# Antibody variants against ribosomal protein cS23

The target was small ribosomal subunit protein cS23 from *Euglena myxocylindracea*.

Target sequence: MQKFVWKVVCLENKIAICLDQQLADKTSPVTEYFFWPQSDAWDELNKLLESKPWITLSNRIFVLNILTDLINYWDEKKSFDQSDWPLLKEKFPDVVFIYIK

Starting antibody Fv, numbered sequentially along each chain: VH: EVQLVQSGAEVKKPGESLKISCKGSGYKLTLQWIGWVRQMPGKGLEWMGIIFLHSSSTRYSPSFQGQVTISADKSITTAYLQWSSLKASDTAMYYCARASYYTHYGPFDLWGQGTLVTVSS VL: DIVMTQTPLSSPVTLGQPASISCRSSQSLSEDPDLALLSWLQQRPGQPPRLLIYEASKRDSGVPDRFSGSGAGTDFTLKISRVEAEDVGVYYCMQSLHYPYTFGGGTKVEIK

In silico complex, binder last:
């Protein structure tokens, strides 16, 4: 069974997003980081995931739905400040948020 | 309250142009795939094509490629279907529908009310 | 193109009796074993289509449990356990695995 984890770096006025694969006690990169909103991370990540035939369609749909919810929430808030982390963790418990100033 | 609202019925003559619309109401998500479906009088459903509102990335059924244009204005959550020169054979009901997944593989879980286009020869 | 073949074309049923509709695809719709990209739609007279079943067997929100879907690969079935007057209409299967998306020809369910 495939398990994937979104990683989000919270930056000033943007986020950087990548997908890792969880393998037991390790993670390995599936994608590089893509930026939002200054670049179209959603489109780039969608195309990249679609090009990987070893990712099952069920898993691709699942992770892209999470990505979409995340990006829509960012577009509503315009920033993910450190004070938002309790709410972000509650709303997106399976996403790893990384705060770098 | 979430719905797809299509533009009203049209009565046209052969050779005229037409652009009909499909607007999302009660939500503002642009990361959505909107498909267009034709139903000729007394006939079944035909998939015409699909568009991703965010990027305007478009796919057409081969039967409709070059026959219609599918476009979008993501700022108002609207997809369009347009003809440059209508034919009598374009007389049909046209539906828009939203894919329930945020990928193009989703089932169509939300349908517009339909736009009846009548082209009298 | 994936051809979707529905049978029967017409299904007159007595009120309260079951109805069964078959859909066969020219190619497998199960890209992974747990996911068949096959939907069932209902079109009541004078209304737009409505989603009933997605992923071959999952009911959409608000769809009565008298509707059930089954099947995998190329063979799919929609069942109505007890047909009610409001179930009159045309039922379509649809695949969304490969462009162009295609519909079955439809099955008209009517009360006799």
């Amino acid at each position: 069974m495939q398990k994937f984890v979104w990683k989000v770096v919270c930056l000033e006025n943007k986020i950087a997003i990548c997908l890792d694969q969880q393998l037991a006690d390790k993670t390995s990169p599936v994608t590089e980081y893509f930026f939002w909103p200054q670049s179209d991370a959603w489109d780039e990540l969608n195309k990249l995931l679609e090009s990987k035939p070893w990712i099952t369609l069920s898993n691709r749909i699942f992770v892209l739905n999470i990505l979409t919810d995340l990006i829509n929430y960012w577009d509503e808030k315009k920033s993910f400040d450190q004070s938002d982390w309790p709410l972000l963790k509650e709303k997106f418990p399976d996403v790893v948020f990384i705060y770098i100033k | 309250e979430v719905q797809l609202v299509q533009s009203g019925a049209e009565v046209k003559k052969p050779g005229e142009s037409l652009k009909i619309s499909c607007k999302g109401s009660g939500y503002k998500l642009t990361l959505q795939w909107i498909g267009w479906v034709r139903q000729m009088p007394g006939k079944g459903l035909e998939w015409m094509g699909i568009i991703f509102l965010h990027s305007s990335s478009t796919r057409y059924s081969p039967s409709f490629q070059g026959q219609v244009t599918i476009s979008a204005d993501k700022s108002i959550t609207t997809a369009y279907l347009q003809w440059s020169s209508l034919k009598a054979s374009d007389t049909a009901m046209y539906y828009c529908a939203r894919a329930s997944y945020y990928t193009h593989y989703g089932p169509f879980d939300l349908w517009g009310q339909g736009t009846l286009v009548t082209v009298s020869s | 193109d994936i051809v979707m073949t529905q049978t029967p074309l017409s299904s007159p049923v007595t009120l309260g009796q079951p109805a069964s509709i078959s859909c066969r695809s020219s190619q497998s719709l199960s890209e992974d074993p747990d996911l068949a990209l096959l939907s069932w739609l209902q079109q009541r007279p004078g209304q737009p289509p409505r989603l009933l079943i997605y992923e071959a067997s999952k009911r959409d929100s608000g769809v009565p449990d008298r509707f059930s879907g089954s099947g995998a690969g190329t063979d799919f079935t929609l069942k109505i356990s007890r047909v009610e007057a409001e179930d009159v209409g045309v039922y379509y299967c649809m695949q969304s695995l490969h462009y162009p998306y295609t519909f079955g020809g439809g099955t008209k369910v009517e009360i006799k």

All structures were computer models, and all effects on binding were predicted from them, not measured.

## Variant 1: heavy lysine 28 to asparagine, leucine 31 to phenylalanine, serine 55 to asparagine

Heavy Leu31 lay against target Trp42, Thr68, Ile71 and Asn72, while heavy Lys28 and Ser55 made no lasting contact. Given these changes, the variant was expected to surpass the starting design in binding, and it became the running best.

Heavy Phe31 reached target Trp36 as well as Trp42, plausibly because a broad ring suited two tryptophans. Heavy Asn55 hydrogen-bonded to target Asp43, and heavy Asn28 grazed target Asn72. This comparison could not separate their contributions.

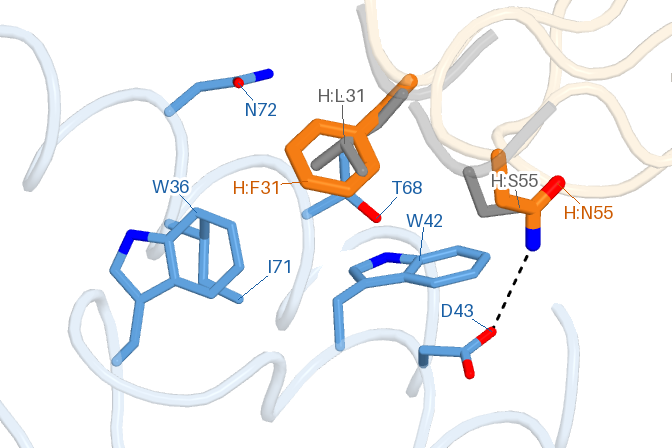
Heavy leucine 31 to phenylalanine and serine 55 to asparagine (old gray, new orange), with target Trp36, Trp42 and Asp43 (blue). These views use one predicted model apiece and draw its polar contacts as dashes; the text goes by what most predictions agree on, which may be fewer bonds.

## Variant 2: heavy threonine 103 to valine

Heavy Thr103 rested on target Leu64. With valine, predicted binding was looser than the running best's.

Valine added contact with target Ile61, but hydrogen bonds from heavy Tyr102 to target Asp69 and light Asp32 to target Ser58 disappeared, perhaps outweighing that gain in this background.

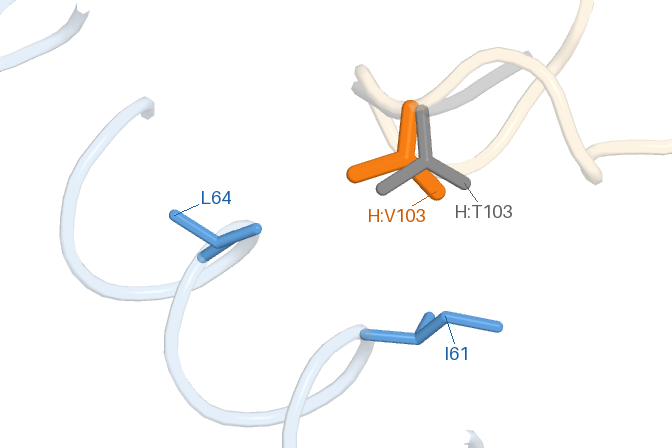
Heavy threonine 103 to valine, with target Ile61 and Leu64.

## Variant 3: heavy histidine 54 to tyrosine, tyrosine 102 to glutamine, tyrosine 105 to phenylalanine

The old side chains hydrogen-bonded to target Asp40, Asp69 and Arg60, respectively. Due to these changes, the predicted interaction was severely undermined.

No reliable binding arrangement emerged, so contacts could not identify the cause.

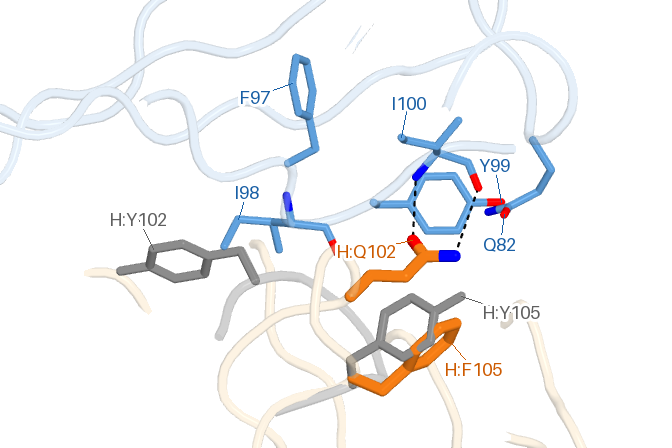
Heavy tyrosine 102 to glutamine and tyrosine 105 to phenylalanine, old binder overlaid on the new pose, with target Phe97 and Tyr99.

## Variant 4: heavy phenylalanine 52 to leucine

Heavy Phe52 leaned on target Trp42. Carrying leucine, the binder formed a stronger predicted interaction and became the running best.

Leucine kept that contact, and heavy His54 now reached the same tryptophan, possibly because its smaller neighbour left room.

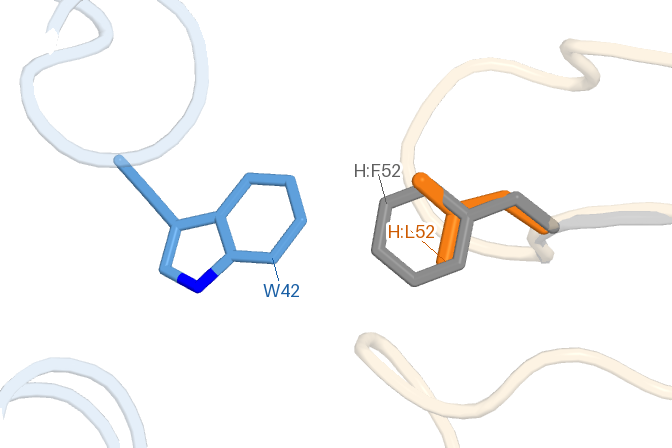
Heavy phenylalanine 52 to leucine, with target Trp42.

## Variant 5: heavy phenylalanine 31 to tryptophan, tyrosine 102 to serine, threonine 103 to isoleucine

Heavy Phe31 touched target Trp36 and Trp42, heavy Tyr102 engaged target Asn65, Thr68 and Asp69, and heavy Thr103 skimmed target Ile61 and Leu64. Given these changes, the variant was expected to fall short of the running best.

Heavy Trp31 hydrogen-bonded to target Asn72, and heavy Ile103 packed more extensively. Heavy Ser102 hydrogen-bonded to target Asn65 and Thr68, but the lost tyrosine packing may have mattered more.

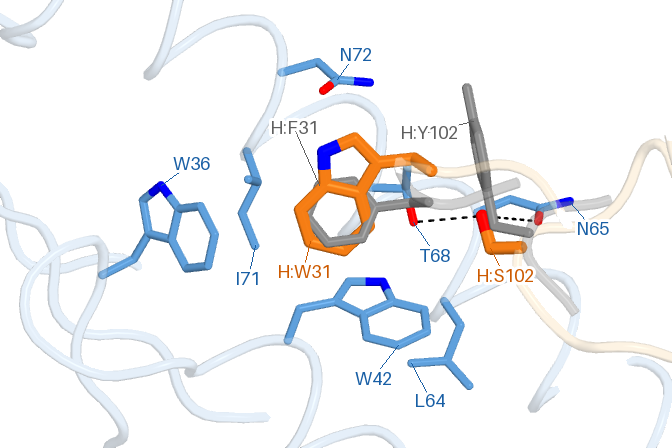
Heavy phenylalanine 31 to tryptophan and tyrosine 102 to serine, with target Trp42, Asn65 and Thr68.

## Variant 6: heavy asparagine 28 to lysine, leucine 52 to phenylalanine, asparagine 55 to serine

The old residues respectively grazed target Asn72, touched Trp42 and hydrogen-bonded to Asp43. Predicted binding was about on par with the running best, which was retained.

The bond to target Asp43 vanished, while heavy Tyr101 gained a backbone bond to target Asn65. This variant differed from the start only by heavy Phe31, suggesting that this ring supplied much of the earlier gain.

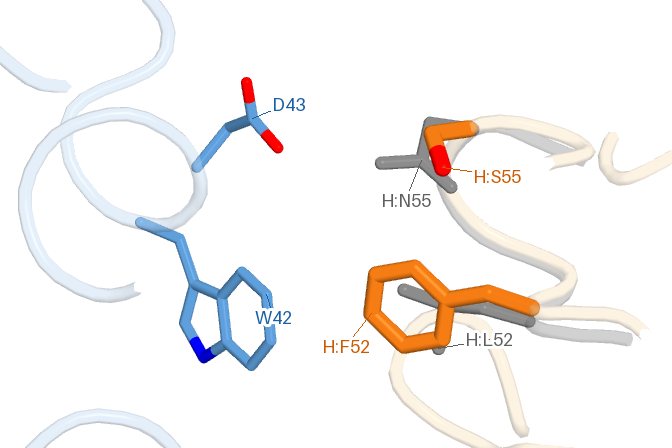
Heavy leucine 52 to phenylalanine and asparagine 55 to serine, with target Trp42 and Asp43.

## Variant 7: heavy histidine 54 to phenylalanine, tyrosine 101 to isoleucine

Heavy His54 hydrogen-bonded to target Asp40, and heavy Tyr101 covered target Ile61. Due to this pair of changes, the modelled interaction was greatly weakened.

The antibody could not be placed with confidence, and either change might have been responsible.

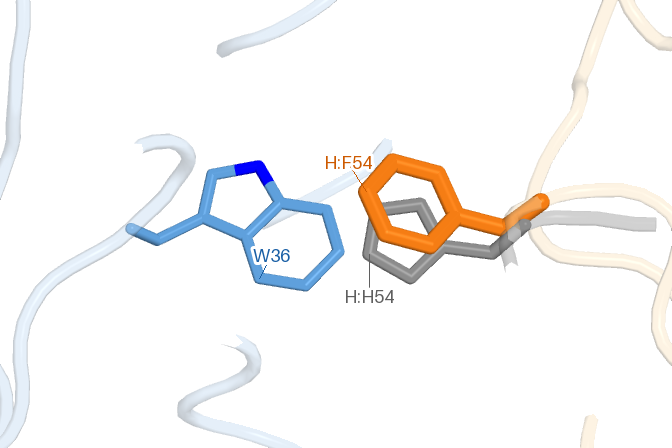
Heavy histidine 54 to phenylalanine, old binder overlaid on the new pose, with target Trp36.

## Variant 8: heavy threonine 103 to valine, phenylalanine 108 to tyrosine

Heavy Thr103 only brushed target Ile61 and Leu64, and heavy Phe108 had no persistent target contact. Carrying both changes, the binder formed a stronger predicted interaction and became the running best.

Heavy Val103 and Tyr105 settled against target Ile61, and the tyrosine hydrogen-bonded to the backbone of target Leu57. Heavy Tyr108 stayed off the interface. Since valine had fared worse in variant 2, its effect may have depended on heavy Tyr108 or Leu52, or Tyr108 may have helped indirectly by itself.

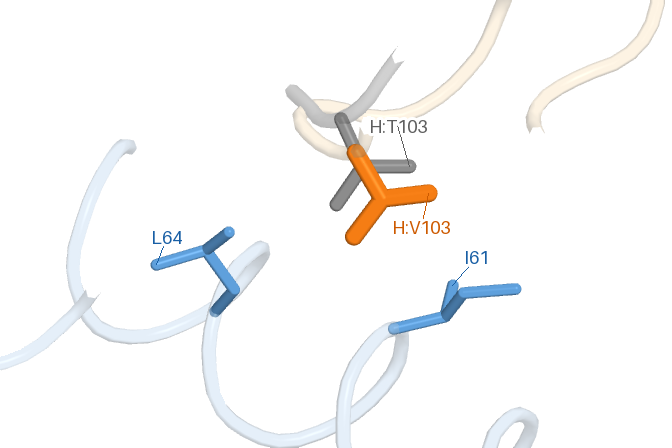
Heavy threonine 103 to valine, with target Ile61 and Leu64.

## Variant 9: heavy tyrosine 105 to leucine, light alanine 36 to valine, light tyrosine 101 to histidine

Of these, only heavy Tyr105 consistently touched the target, at Leu57 and Ile61. Given the changes, the variant was expected to fall far short of the running best.

Leucine still touched target Leu57 but lost the backbone bond and the reach to target Ile61. That was a plausible cause, although indirect light-chain effects remained possible.

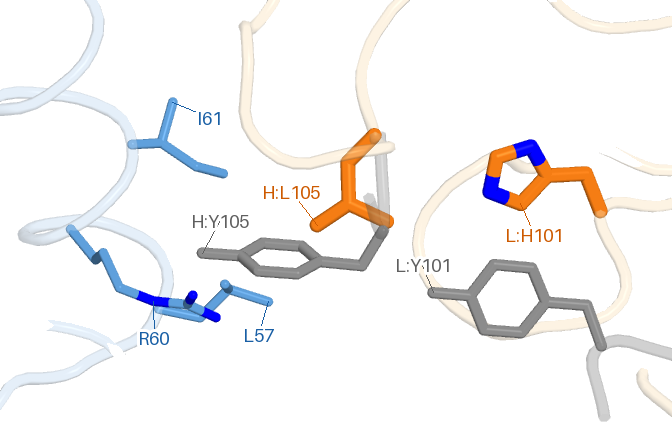
Heavy tyrosine 105 to leucine and light tyrosine 101 to histidine, with target Leu57 and Ile61.

## Variant 10: heavy histidine 54 to asparagine, heavy valine 103 to tryptophan, light leucine 35 to lysine

Heavy His54 met target Trp36, Asp40 and Trp42, heavy Val103 met target Ile61, and light Leu35 met target Leu57 and Ser58. Predicted binding was much looser than the running best's.

The modelled placement was uncertain. A lost ring, added bulk or a charge beside a nonpolar surface could each have contributed.

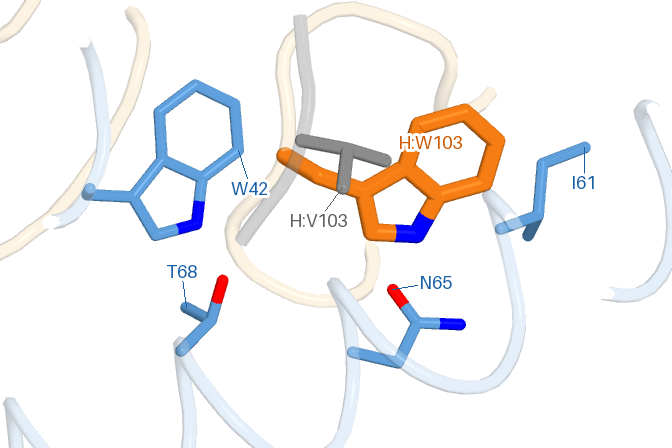
Heavy valine 103 to tryptophan, old binder overlaid on the new pose, with target Trp42 and Ile61.

## Variant 11: heavy histidine 54 to phenylalanine

Heavy His54 sat against target Trp36 and Trp42 while hydrogen-bonding to Asp40. Due to this change alone, the predicted interaction was badly undermined.

No dependable pose remained. Phenylalanine kept a ring but lacked histidine's nitrogens, suggesting that target Asp40 needed a polar partner.

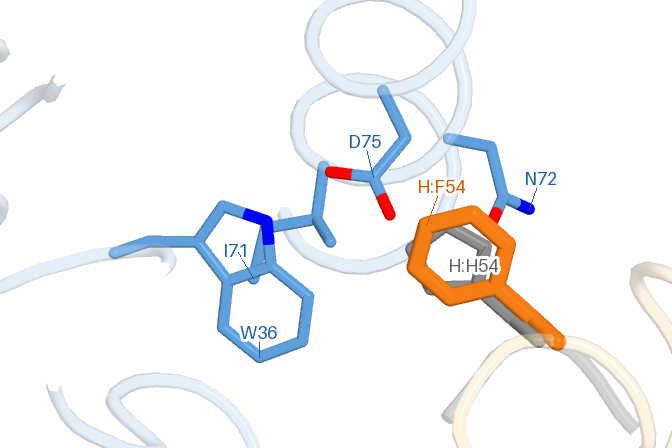
Heavy histidine 54 to phenylalanine, old binder overlaid on the new pose, with target Trp36 and Ile71.

## Variant 12: heavy tyrosine 102 to asparagine, tyrosine 105 to serine

Heavy Tyr102 lay along target Leu64, Asn65 and Thr68, and heavy Tyr105 along target Leu57 and Ile61. Carrying the replacements, the binder formed a far weaker predicted interaction than the running best.

Heavy Asn102 hydrogen-bonded to target Asn65 and Thr68, but heavy Ser105 lost steady contact. Small polar groups apparently could not replace two rings on this helical surface.

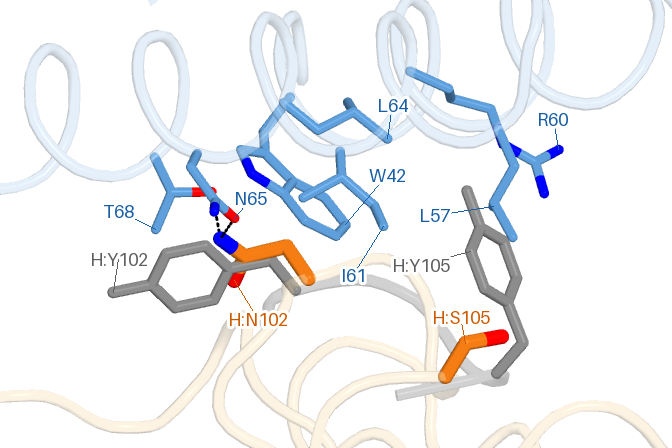
Heavy tyrosine 102 to asparagine and tyrosine 105 to serine, with target Leu57, Asn65 and Thr68.

## Variant 13: heavy asparagine 28 to lysine, phenylalanine 31 to leucine, leucine 52 to histidine

Heavy Asn28 grazed target Asn72, heavy Phe31 spanned target Trp36 and Trp42, and heavy Leu52 touched the latter. Given these changes, the variant was expected to bind less well than the running best.

Heavy Leu31 missed target Trp36, heavy His52 scarcely reached target Trp42, and heavy His54 lost target Asp40. Poorer packing around the tryptophans probably contributed.

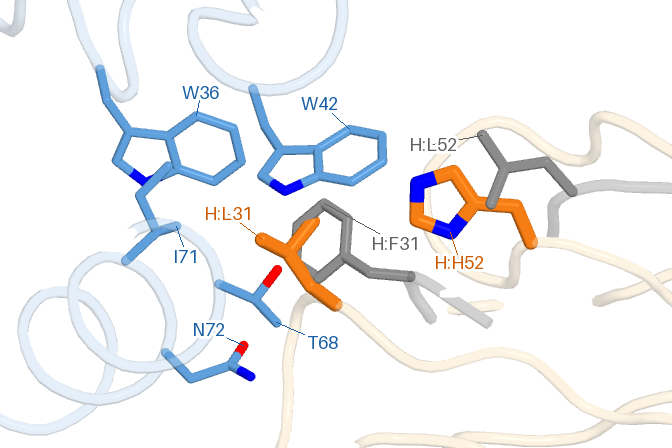
Heavy phenylalanine 31 to leucine and leucine 52 to histidine, with target Trp36 and Trp42.

## Variant 14: heavy phenylalanine 31 to tyrosine, tyrosine 101 to glycine, tyrosine 105 to arginine

Heavy Phe31 contacted target Trp36 and Trp42, and both tyrosines touched target Ile61. Predicted binding was looser than the running best's.

The antibody shifted. Heavy Tyr31 hydrogen-bonded to target Asp40 as heavy His54 let go, and heavy Arg105 only skimmed target Glu50 and Leu57. Both the rearrangement and the missing rings may have hurt.

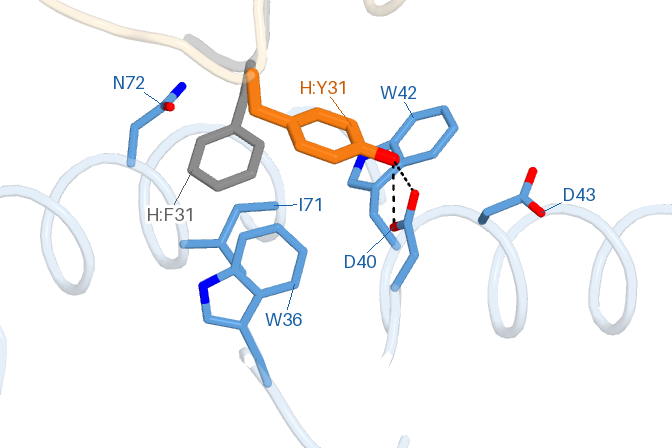
Heavy phenylalanine 31 to tyrosine, old binder overlaid on the new pose, with target Trp36, Asp40 and Trp42.

## Variant 15: heavy tyrosine 102 to histidine, histidine 104 to lysine, tyrosine 105 to leucine

The tyrosines lined the target's helical face between Leu57 and Thr68, and heavy His104 brushed target Glu50. Due to these changes, the predicted interaction was sharply weakened.

No trustworthy pose was available to explain this, though it echoed variant 12.

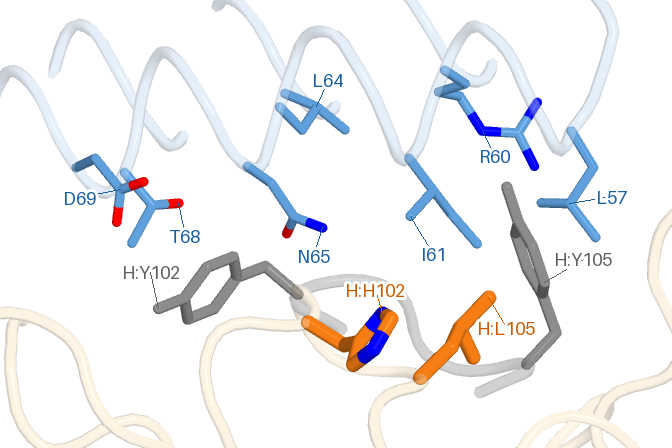
Heavy tyrosine 102 to histidine and tyrosine 105 to leucine, with target Leu57, Ile61 and Thr68.

## The overall best design

Variant 8 was the overall best, predicted to bind far better than the start. It carried heavy Asn28, Phe31, Leu52, Asn55, Val103 and Tyr108.

Final sequences: VH: EVQLVQSGAEVKKPGESLKISCKGSGYNLTFQWIGWVRQMPGKGLEWMGIILLHNSSTRYSPSFQGQVTISADKSITTAYLQWSSLKASDTAMYYCARASYYVHYGPYDLWGQGTLVTVSS VL: DIVMTQTPLSSPVTLGQPASISCRSSQSLSEDPDLALLSWLQQRPGQPPRLLIYEASKRDSGVPDRFSGSGAGTDFTLKISRVEAEDVGVYYCMQSLHYPYTFGGGTKVEIK

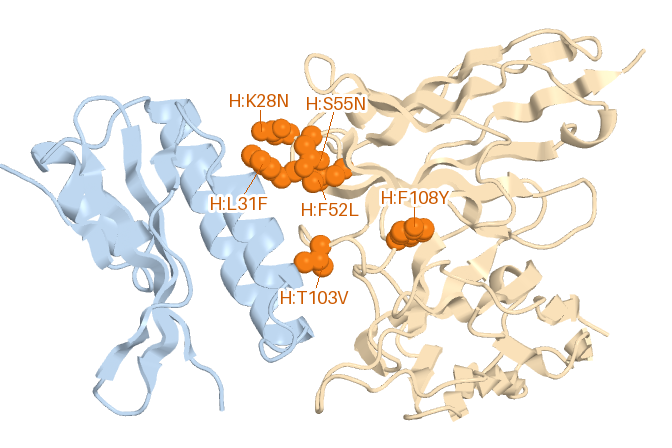
The final complex, with target pale blue, binder pale orange and changed side chains as orange spheres.

## What this target wanted

Around target Trp36 and Trp42, the predictions favored phenylalanine at heavy 31 and, less decisively, leucine at heavy 52. Histidine at heavy 54 gave the clearest lesson, probably because it combined ring packing with a hydrogen bond to target Asp40.

Along the target's helical face, they favored keeping tyrosines at heavy 101, 102 and 105, although none was changed alone. Valine at heavy 103 appeared context-dependent. Light Asp32, Asp34 and Leu35 completed the interface with hydrogen bonds and packing around target Leu57 and Ser58.

The predictions argued against replacing heavy His54 or trading those tyrosines for smaller side chains, even where new hydrogen bonds formed.